The starting design was a 116-residue nanobody (VHH) against a putative zinc-binding protein from Colwelliaceae. All structures and binding effects described here were predicted by computer, not measured in a laboratory.

Target sequence: MKNNKPLVFSCSGCSHLATMANDIALTLDSDGIAEMSCISWLMAASDEKIKAKCLGRKVILIEGCGDSCSQDCLIKAGVNIDAHFNISDLGFIARSASDGSLQENSIAMAHVYAELSRLGLSTT

Starting nanobody: QVQLVESGGGLVQPGGRLRLSCAASGFTSPPAYTQWYRQSPGTERELVAAILSGTDRTDYGDSVKGRFTISRDNAKTTVYLEMNSLKPEDTATYYCSAFKSLGQYWGRGTQVTVSS

In silico complex, binder last:
Amino acid sequence: MKNNKPLVFSCSGCSHLATMANDIALTLDSDGIAEMSCISWLMAASDEKIKAKCLGRKVILIEGCGDSCSQDCLIKAGVNIDAHFNISDLGFIARSASDGSLQENSIAMAHVYAELSRLGLSTT
Amino acid sequence: QVQLVESGGGLVQPGGRLRLSCAASGFTSPPAYTQWYRQSPGTERELVAAILSGTDRTDYGDSVKGRFTISRDNAKTTVYLEMNSLKPEDTATYYCSAFKSLGQYWGRGTQVTVSS
Repeated sequence: MKNNKPLVFSCSGCSHLATMANDIALTLDSDGIAEMSCISWLMAASDEKIKAKCLGRKVILIEGCGDSCSQDCLIKAGVNIDAHFNISDLGFIARSASDGSLQENSIAMAHVYAELSRLGLSTT
Repeated sequence: QVQLVESGGGLVQPGGRLRLSCAASGFTSPPAYTQWYRQSPGTERELVAAILSGTDRTDYGDSVKGRFTISRDNAKTTVYLEMNSLKPEDTATYYCSAFKSLGQYWGRGTQVTVSS
């Protein structure tokens, strides 16, 4: 398989938890651990294009809230999720996007990095 | 090999300023998420600033907001902490930290002392 780098999706909500999820996904992309892709692309793309993009690749999903709307989008598109993180599971309370916390972001980043390492997704 | 090296610490008077540098070496590419921590004896490390290079988003701890600025160079190999309007309570060892390759790395620290 030519590209085995994991795909990472983040949710597109308006809370600071969604902003944190997006920051983590962008960090994973910038570090070369995963390739970030968009839920909006997923919802617009043909089944053939989705299958081709996901073929042979692990899928990471990072969500900001407990509604799991992004998970539903992936499931409806026939995409299996290999690692699913919901930032709200860390006990953070949703606030506006402008109310981001340095400490919450750092805790969430460390959690995602540690869990991805445990799952063996650090090989690249 | 892989290492973060802080520099630029020293002794300054209250109201003064310093610029700390965190040089990253031995990494295959610059870390995307770099942080500055500080610690005084007998206290826990306090996260004072962070920069996410992929978005250039920055954030600061409440005690330093408006006085400290985190930034990086164009090559993304050095991250800076510009410290203005320094107070005695800013006295601490300052540590650089970065996330890379699903690990977290730390420098050895640089001492900042604010005293008349």

Numbering runs sequentially along each chain, not by an antibody scheme, and residues are the binder's unless identified as the target's.

The nanobody lay across a largely helical surface. On one side, Ala32 touched target Thr27, Leu52 and Thr55 met target Asp23 and Leu26 respectively, and Arg57 and Lys100 formed salt bridges with target Asp23 and Asp31. On the other, Leu47, Ala50 and Asp59 surrounded target Leu102, Gln35 hydrogen-bonded to target Ser106, and Tyr33 and Phe99 covered target Met109. Each step below modified the incumbent, the best design up to that point.

## Step 1: G54S

Per the model, G54S in CDR2 probably left recognition of the target intact, and it was not kept. Gly54 had grazed target Ser30, and serine merely grazed target Leu26 instead, with no hydrogen bond for its hydroxyl.

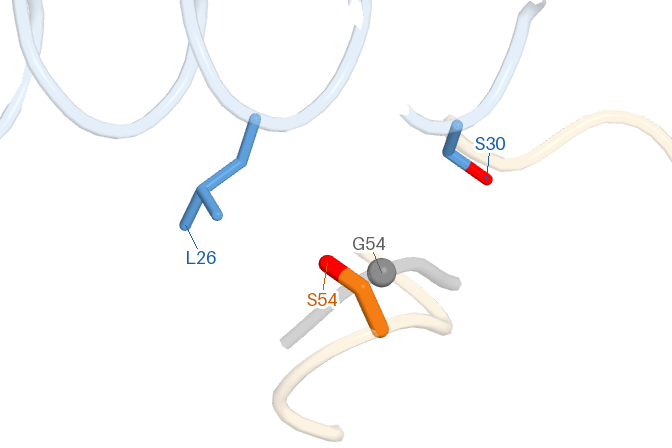
G54S beside target Leu26 and Ser30, with the old side chain gray, the new one orange and target residues blue. Here and below, any dashes link polar atoms that lie close in one sampled model; the text goes by what most predictions agree on, which may be fewer bonds.

## Step 2: K100F and L102Y

K100F with L102Y in CDR3 made predicted binding weaker, and both were dropped. Lys100 had paired with target Asp31, while Leu102 had rested against target Ile33, Tyr113 and Leu116. The variant could not be placed reliably. Lost charge pairing or added bulk may have been responsible, but the replacements were not separated.

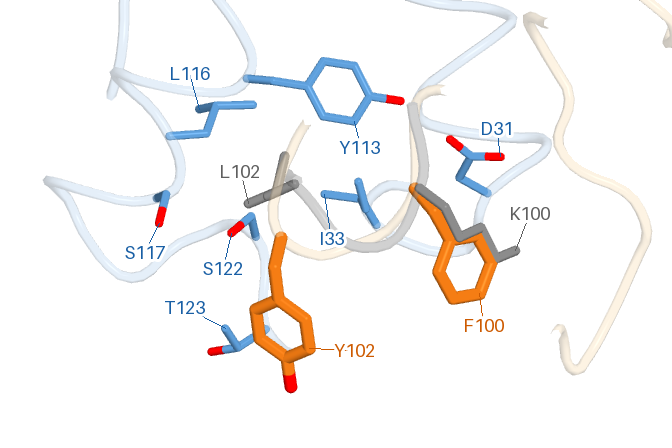
K100F and L102Y with target Asp31, Ile33, Tyr113 and Leu116.

## Step 3: P30I

Variant P30I had a computed affinity similar to the incumbent's and was set aside. Neither proline nor isoleucine at this CDR1 position touched the target consistently, although nearby Ala32 picked up a contact with target Ser30.

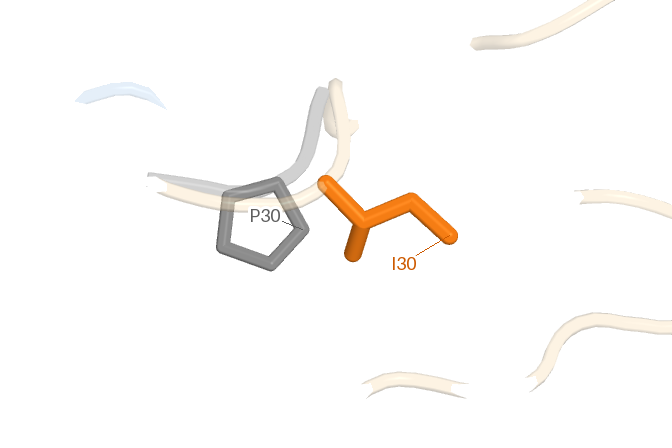
P30I, with no target residue close enough to show.

## Step 4: F99M

The replacement F99M loosened the binder's modelled hold and was rejected. Phe99 in CDR3 had lain against target Met109, Ala110 and Tyr113, whereas methionine yielded no dependable binding arrangement. A flexible chain probably covered this hydrophobic patch less well than a flat ring.

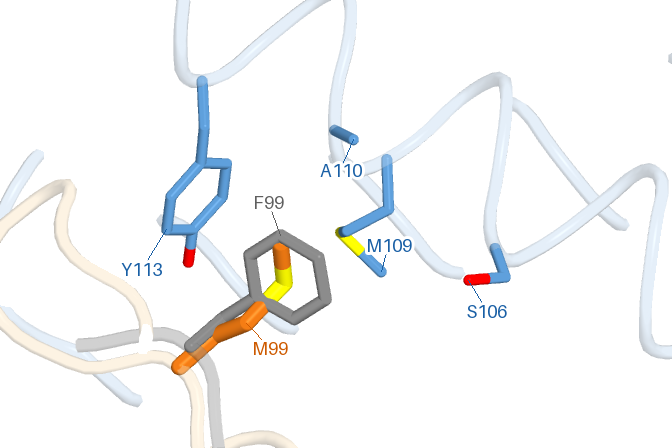
F99M with target Met109, Ala110 and Tyr113.

## Step 5: L102V and G103P

In the model, L102V with G103P probably preserved recognition, and the incumbent stayed. Valine retained target Tyr113 and Ser117 and added Ala114, but gave up target Ile33, Leu116 and Ser122. Proline lost glycine's faint contact with target Tyr113. This part of CDR3 seemed not to need an exact fit.

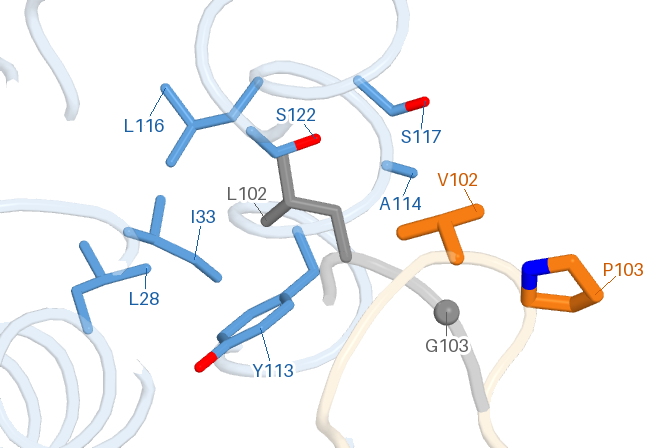
L102V and G103P with target Ile33, Tyr113, Ala114 and Ser117.

## Step 6: F99Y

F99Y made predicted binding no different to speak of and was not adopted. Tyrosine covered target Met109, Ala110 and Tyr113 as phenylalanine had, and Ala32 gained a contact with target Ser30. Set beside methionine, this suggested that the ring mattered and the hydroxyl was simply tolerated.

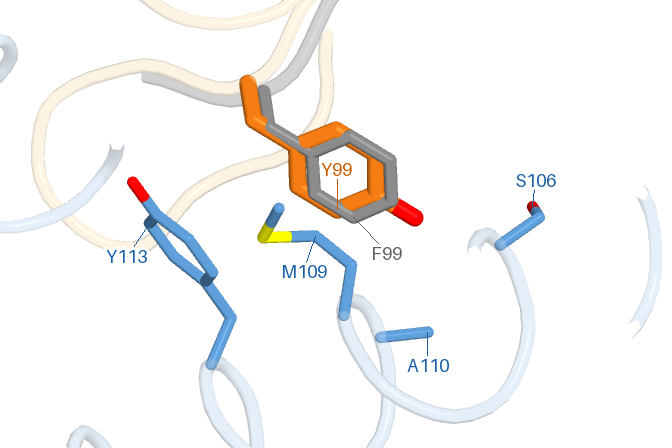
F99Y with target Met109, Ala110 and Tyr113.

## Step 7: D59Q

Variant D59Q had a far higher predicted affinity and became the incumbent. Asp59 in CDR2 had hydrogen-bonded to the backbone of target Leu102. Glutamine still leaned on that leucine but bonded to target Asn105 instead. Elsewhere, Ala32 met target Asp31 and Ser53 bonded to target Ser30. A longer, neutral side chain able to both donate and accept hydrogen bonds may have suited this spot, particularly with acidic target Asp99 in the adjoining loop.

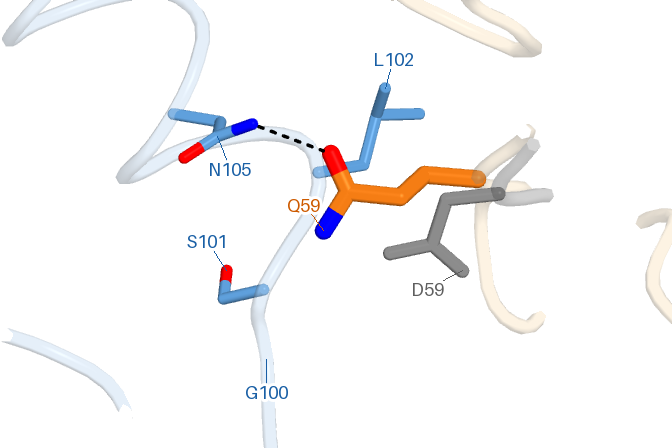
D59Q with target Gly100, Ser101, Leu102 and Asn105.

## Step 8: L52N

With L52N in CDR2, the modelled hold was neither tighter nor looser, so Leu52 stayed. Leucine's packing against target Asp23 gave way to a hydrogen bond from asparagine to target Thr27, while Thr55 moved against target Asp23. The exchange appeared roughly even.

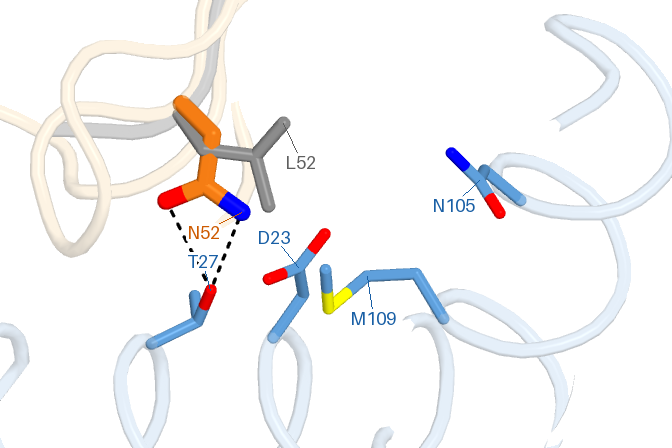
L52N with target Asp23, Thr27, Asn105 and Met109.

## Step 9: L102M

By prediction, L102M probably left recognition unchanged, and it was passed over. Methionine kept none of leucine's contacts steadily, but Ser101 reached target Ile33 and Ser122. Ala32 switched from packing to a backbone hydrogen bond with target Asp31, while the bonds from Ser53 to target Ser30 and from Lys100 to the target Asp31 backbone disappeared. Leucine's packing thus looked dispensable.

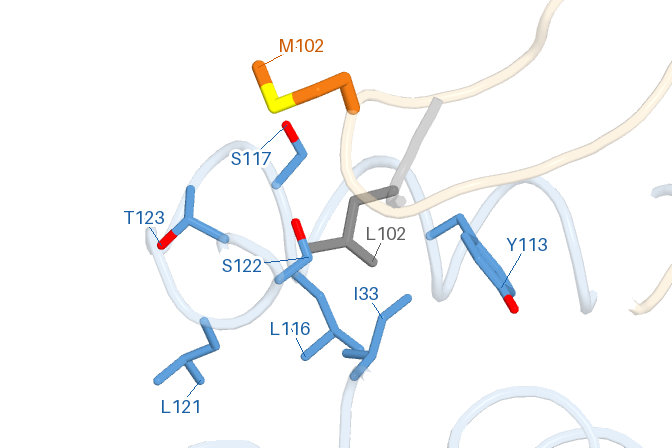
L102M with target Ile33, Tyr113, Leu116 and Ser122.

## Step 10: S53F and F99H

S53F with F99H made computed binding much weaker, and both were discarded. Phe53 lost serine's hydrogen bond to target Ser30 and found no stable partner. His99 retained target Tyr113 but not Met109 or Ala110, and framework Tyr37 lost a bond to target Ser106. The smaller, more polar ring plausibly suited the hydrophobic patch poorly, though either replacement could have contributed.

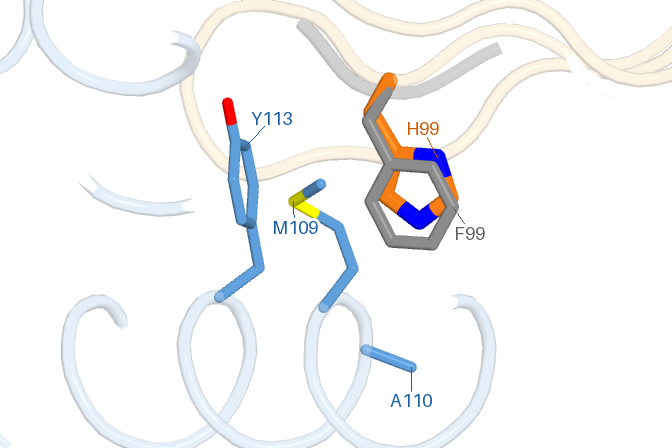
F99H with target Met109, Ala110 and Tyr113.

## Step 11: L52I

Variant L52I was close to the incumbent in expected affinity and was not retained. Isoleucine sat against target Asp23 just as leucine had, so the position of the branch apparently mattered little.

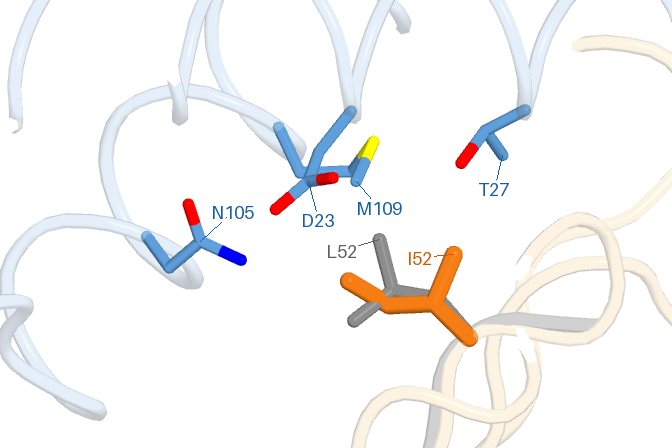
L52I with target Asp23, Thr27, Asn105 and Met109.

## Step 12: L52N and G54A

Together, L52N and G54A tightened the predicted hold, and both entered the incumbent. Asn52 again traded target Asp23 for a hydrogen bond to target Thr27. Ala54 packed against target Leu26, where glycine had only brushed target Ser30. Thr55 gained target Asp23, Ser53 lost its bond to target Ser30, and contacts around target Asp31 were reshuffled.

Since L52N alone had been neutral, the gain probably came from alanine's methyl group meeting a hydrophobic neighbour, or from the combination. G54A was never tried alone.

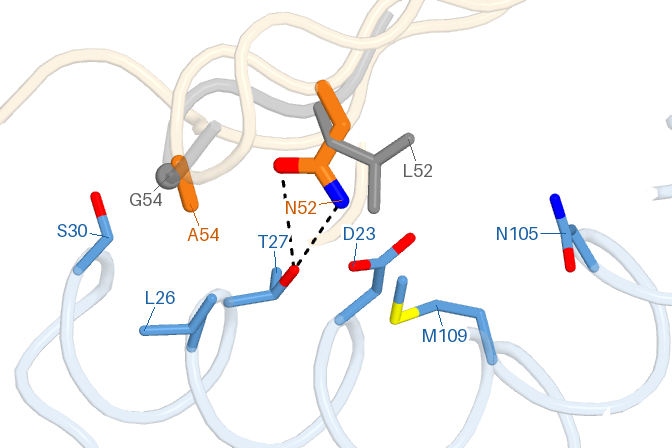
L52N and G54A with target Asp23, Leu26, Thr27 and Ser30.

## Step 13: G103D

According to the model, G103D probably had little effect on recognition, and glycine stayed. Both residues only skimmed target Tyr113, so the new charge presumably remained in solvent.

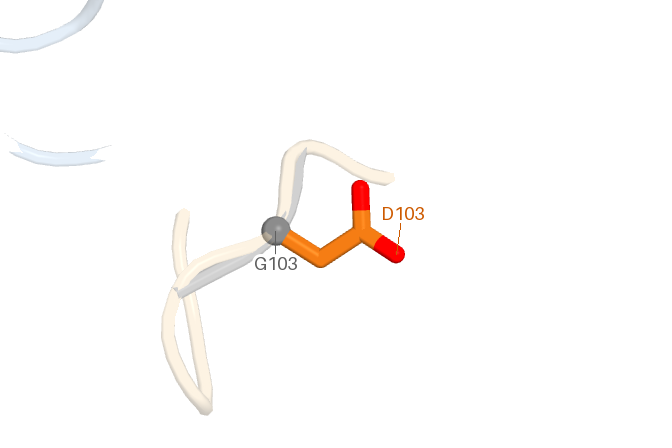
G103D, with no target residue near enough to be drawn.

## Step 14: A54V and Q59D

A54V with Q59D made modelled binding weaker, and neither was kept. Valine only grazed target Leu26 and Ser30, Thr55 lost target Asp23 and Leu26, and a backbone bond to target Asp31 passed from Ala32 to Ser101. Valine's bulk may have displaced CDR2.

Asp59 bonded to both target Asn105 and the target Leu102 backbone, so the Asn105 bond alone could not explain glutamine's earlier advantage. The result fitted a cost for restoring the negative charge, but did not isolate it.

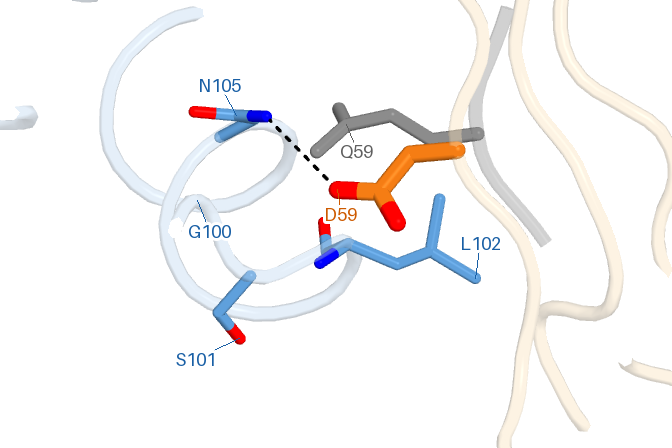
Q59D with target Gly100, Ser101, Leu102 and Asn105.

## Step 15: T55I

Variant T55I had a higher computed affinity and took over as the incumbent. Like threonine, isoleucine lay against target Asp23 and Leu26, and its larger nonpolar surface probably suited the leucine better. Arg57 gained a salt bridge to target Asp99, and Ser101 a backbone bond to target Ser122. The gain came even though Ala54 left target Leu26, Leu102 left target Ile33, and Lys100 lost its salt bridge to target Asp31.

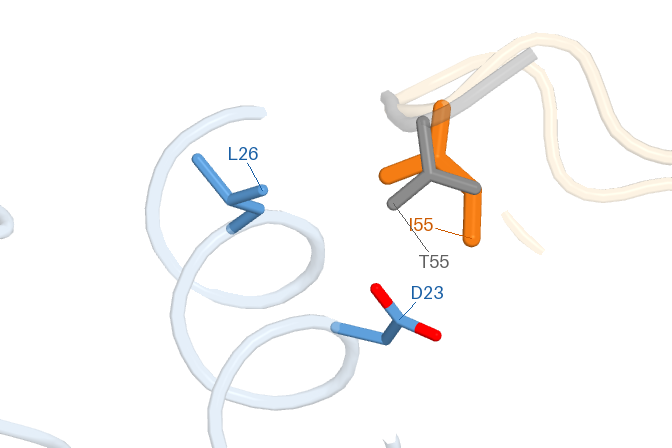
T55I with target Asp23 and Leu26.

## Step 16: L102M and G103Y

The pair L102M and G103Y loosened the expected hold and was dropped. Leu102 had by now only skirted target Ser117, whereas methionine packed widely, reaching target Ile33, Leu116 and Leu121. Tyr103, like glycine, scarcely touched target Tyr113. Lys100 regained its salt bridge, but the links from Arg57 to target Asp99 and from Ser101 to target Ser122 vanished. Those losses may have outweighed the packing. L102M had been neutral in an earlier design, which cast suspicion on tyrosine without settling the matter.

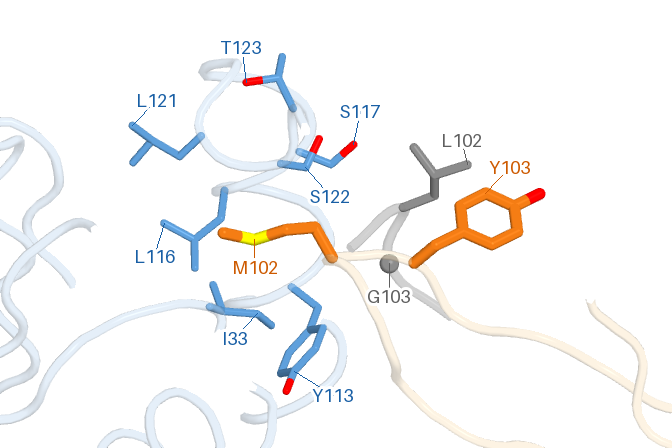
L102M and G103Y with target Ile33, Tyr113, Leu116 and Leu121.

## Step 17: L102Q

Per the model, L102Q probably left recognition intact, and the incumbent stood. Glutamine, like leucine, made only glancing contact with target Ser117, while Tyr33 gained target Ser106. This position apparently did not require a hydrophobic side chain.

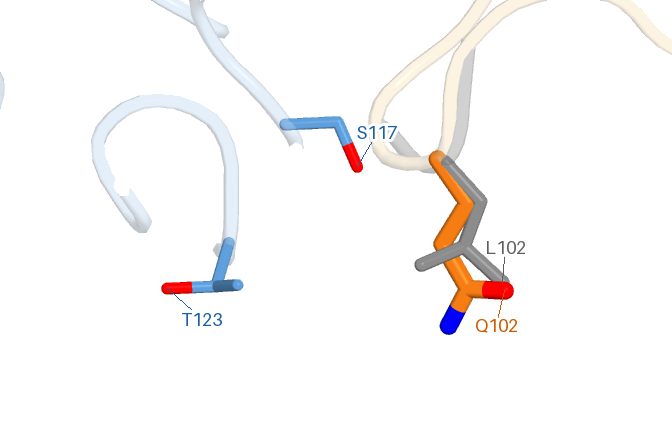
L102Q with target Ser117 and Thr123.

## The final design

The best design overall came from step 15 and carried L52N, G54A, T55I and D59Q, all in CDR2. It was predicted to bind far better than the start, with a confidently modelled interface.

Final nanobody: QVQLVESGGGLVQPGGRLRLSCAASGFTSPPAYTQWYRQSPGTERELVAAINSAIDRTQYGDSVKGRFTISRDNAKTTVYLEMNSLKPEDTATYYCSAFKSLGQYWGRGTQVTVSS

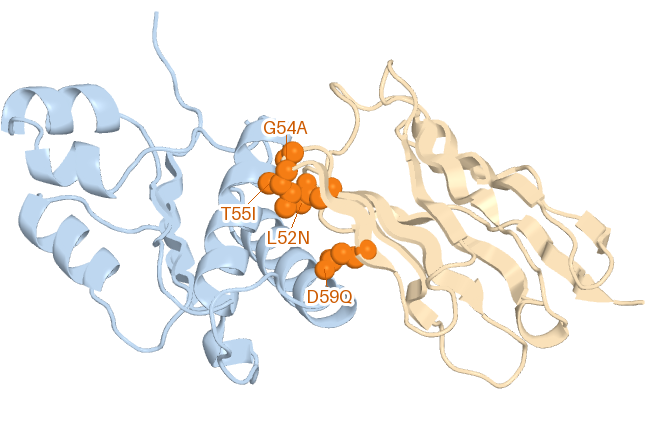
The whole final complex, with the target pale blue, the binder pale orange and side chains that differ from the start as orange spheres.

## What the target wanted

The predictions favored phenylalanine or tyrosine at 99, over target Met109, Ala110 and Tyr113, and neutral glutamine at 59, beside target Leu102, Asn105 and the Gly100 backbone. They also favored hydrophobic isoleucine at 55 against target Leu26, and small alanine at 54 paired with hydrogen-bonding Asn52, both ending up at target Thr27.

Around these, Arg57 supplied positive charge to target Asp23 and Asp99, Gln35 and Tyr37 bonded to target Ser106, and Tyr33 and Leu47 covered target Met109 and Leu102, though none of these positions was varied. Positions 30, 102 and 103 tolerated changes without predicted benefit.

The predictions argued against methionine at 99 and aspartate at 59. Less certainly, because they were tried only in pairs, they also disfavored histidine at 99, valine at 54, and bulky aromatics at 53, 100, 102 and 103.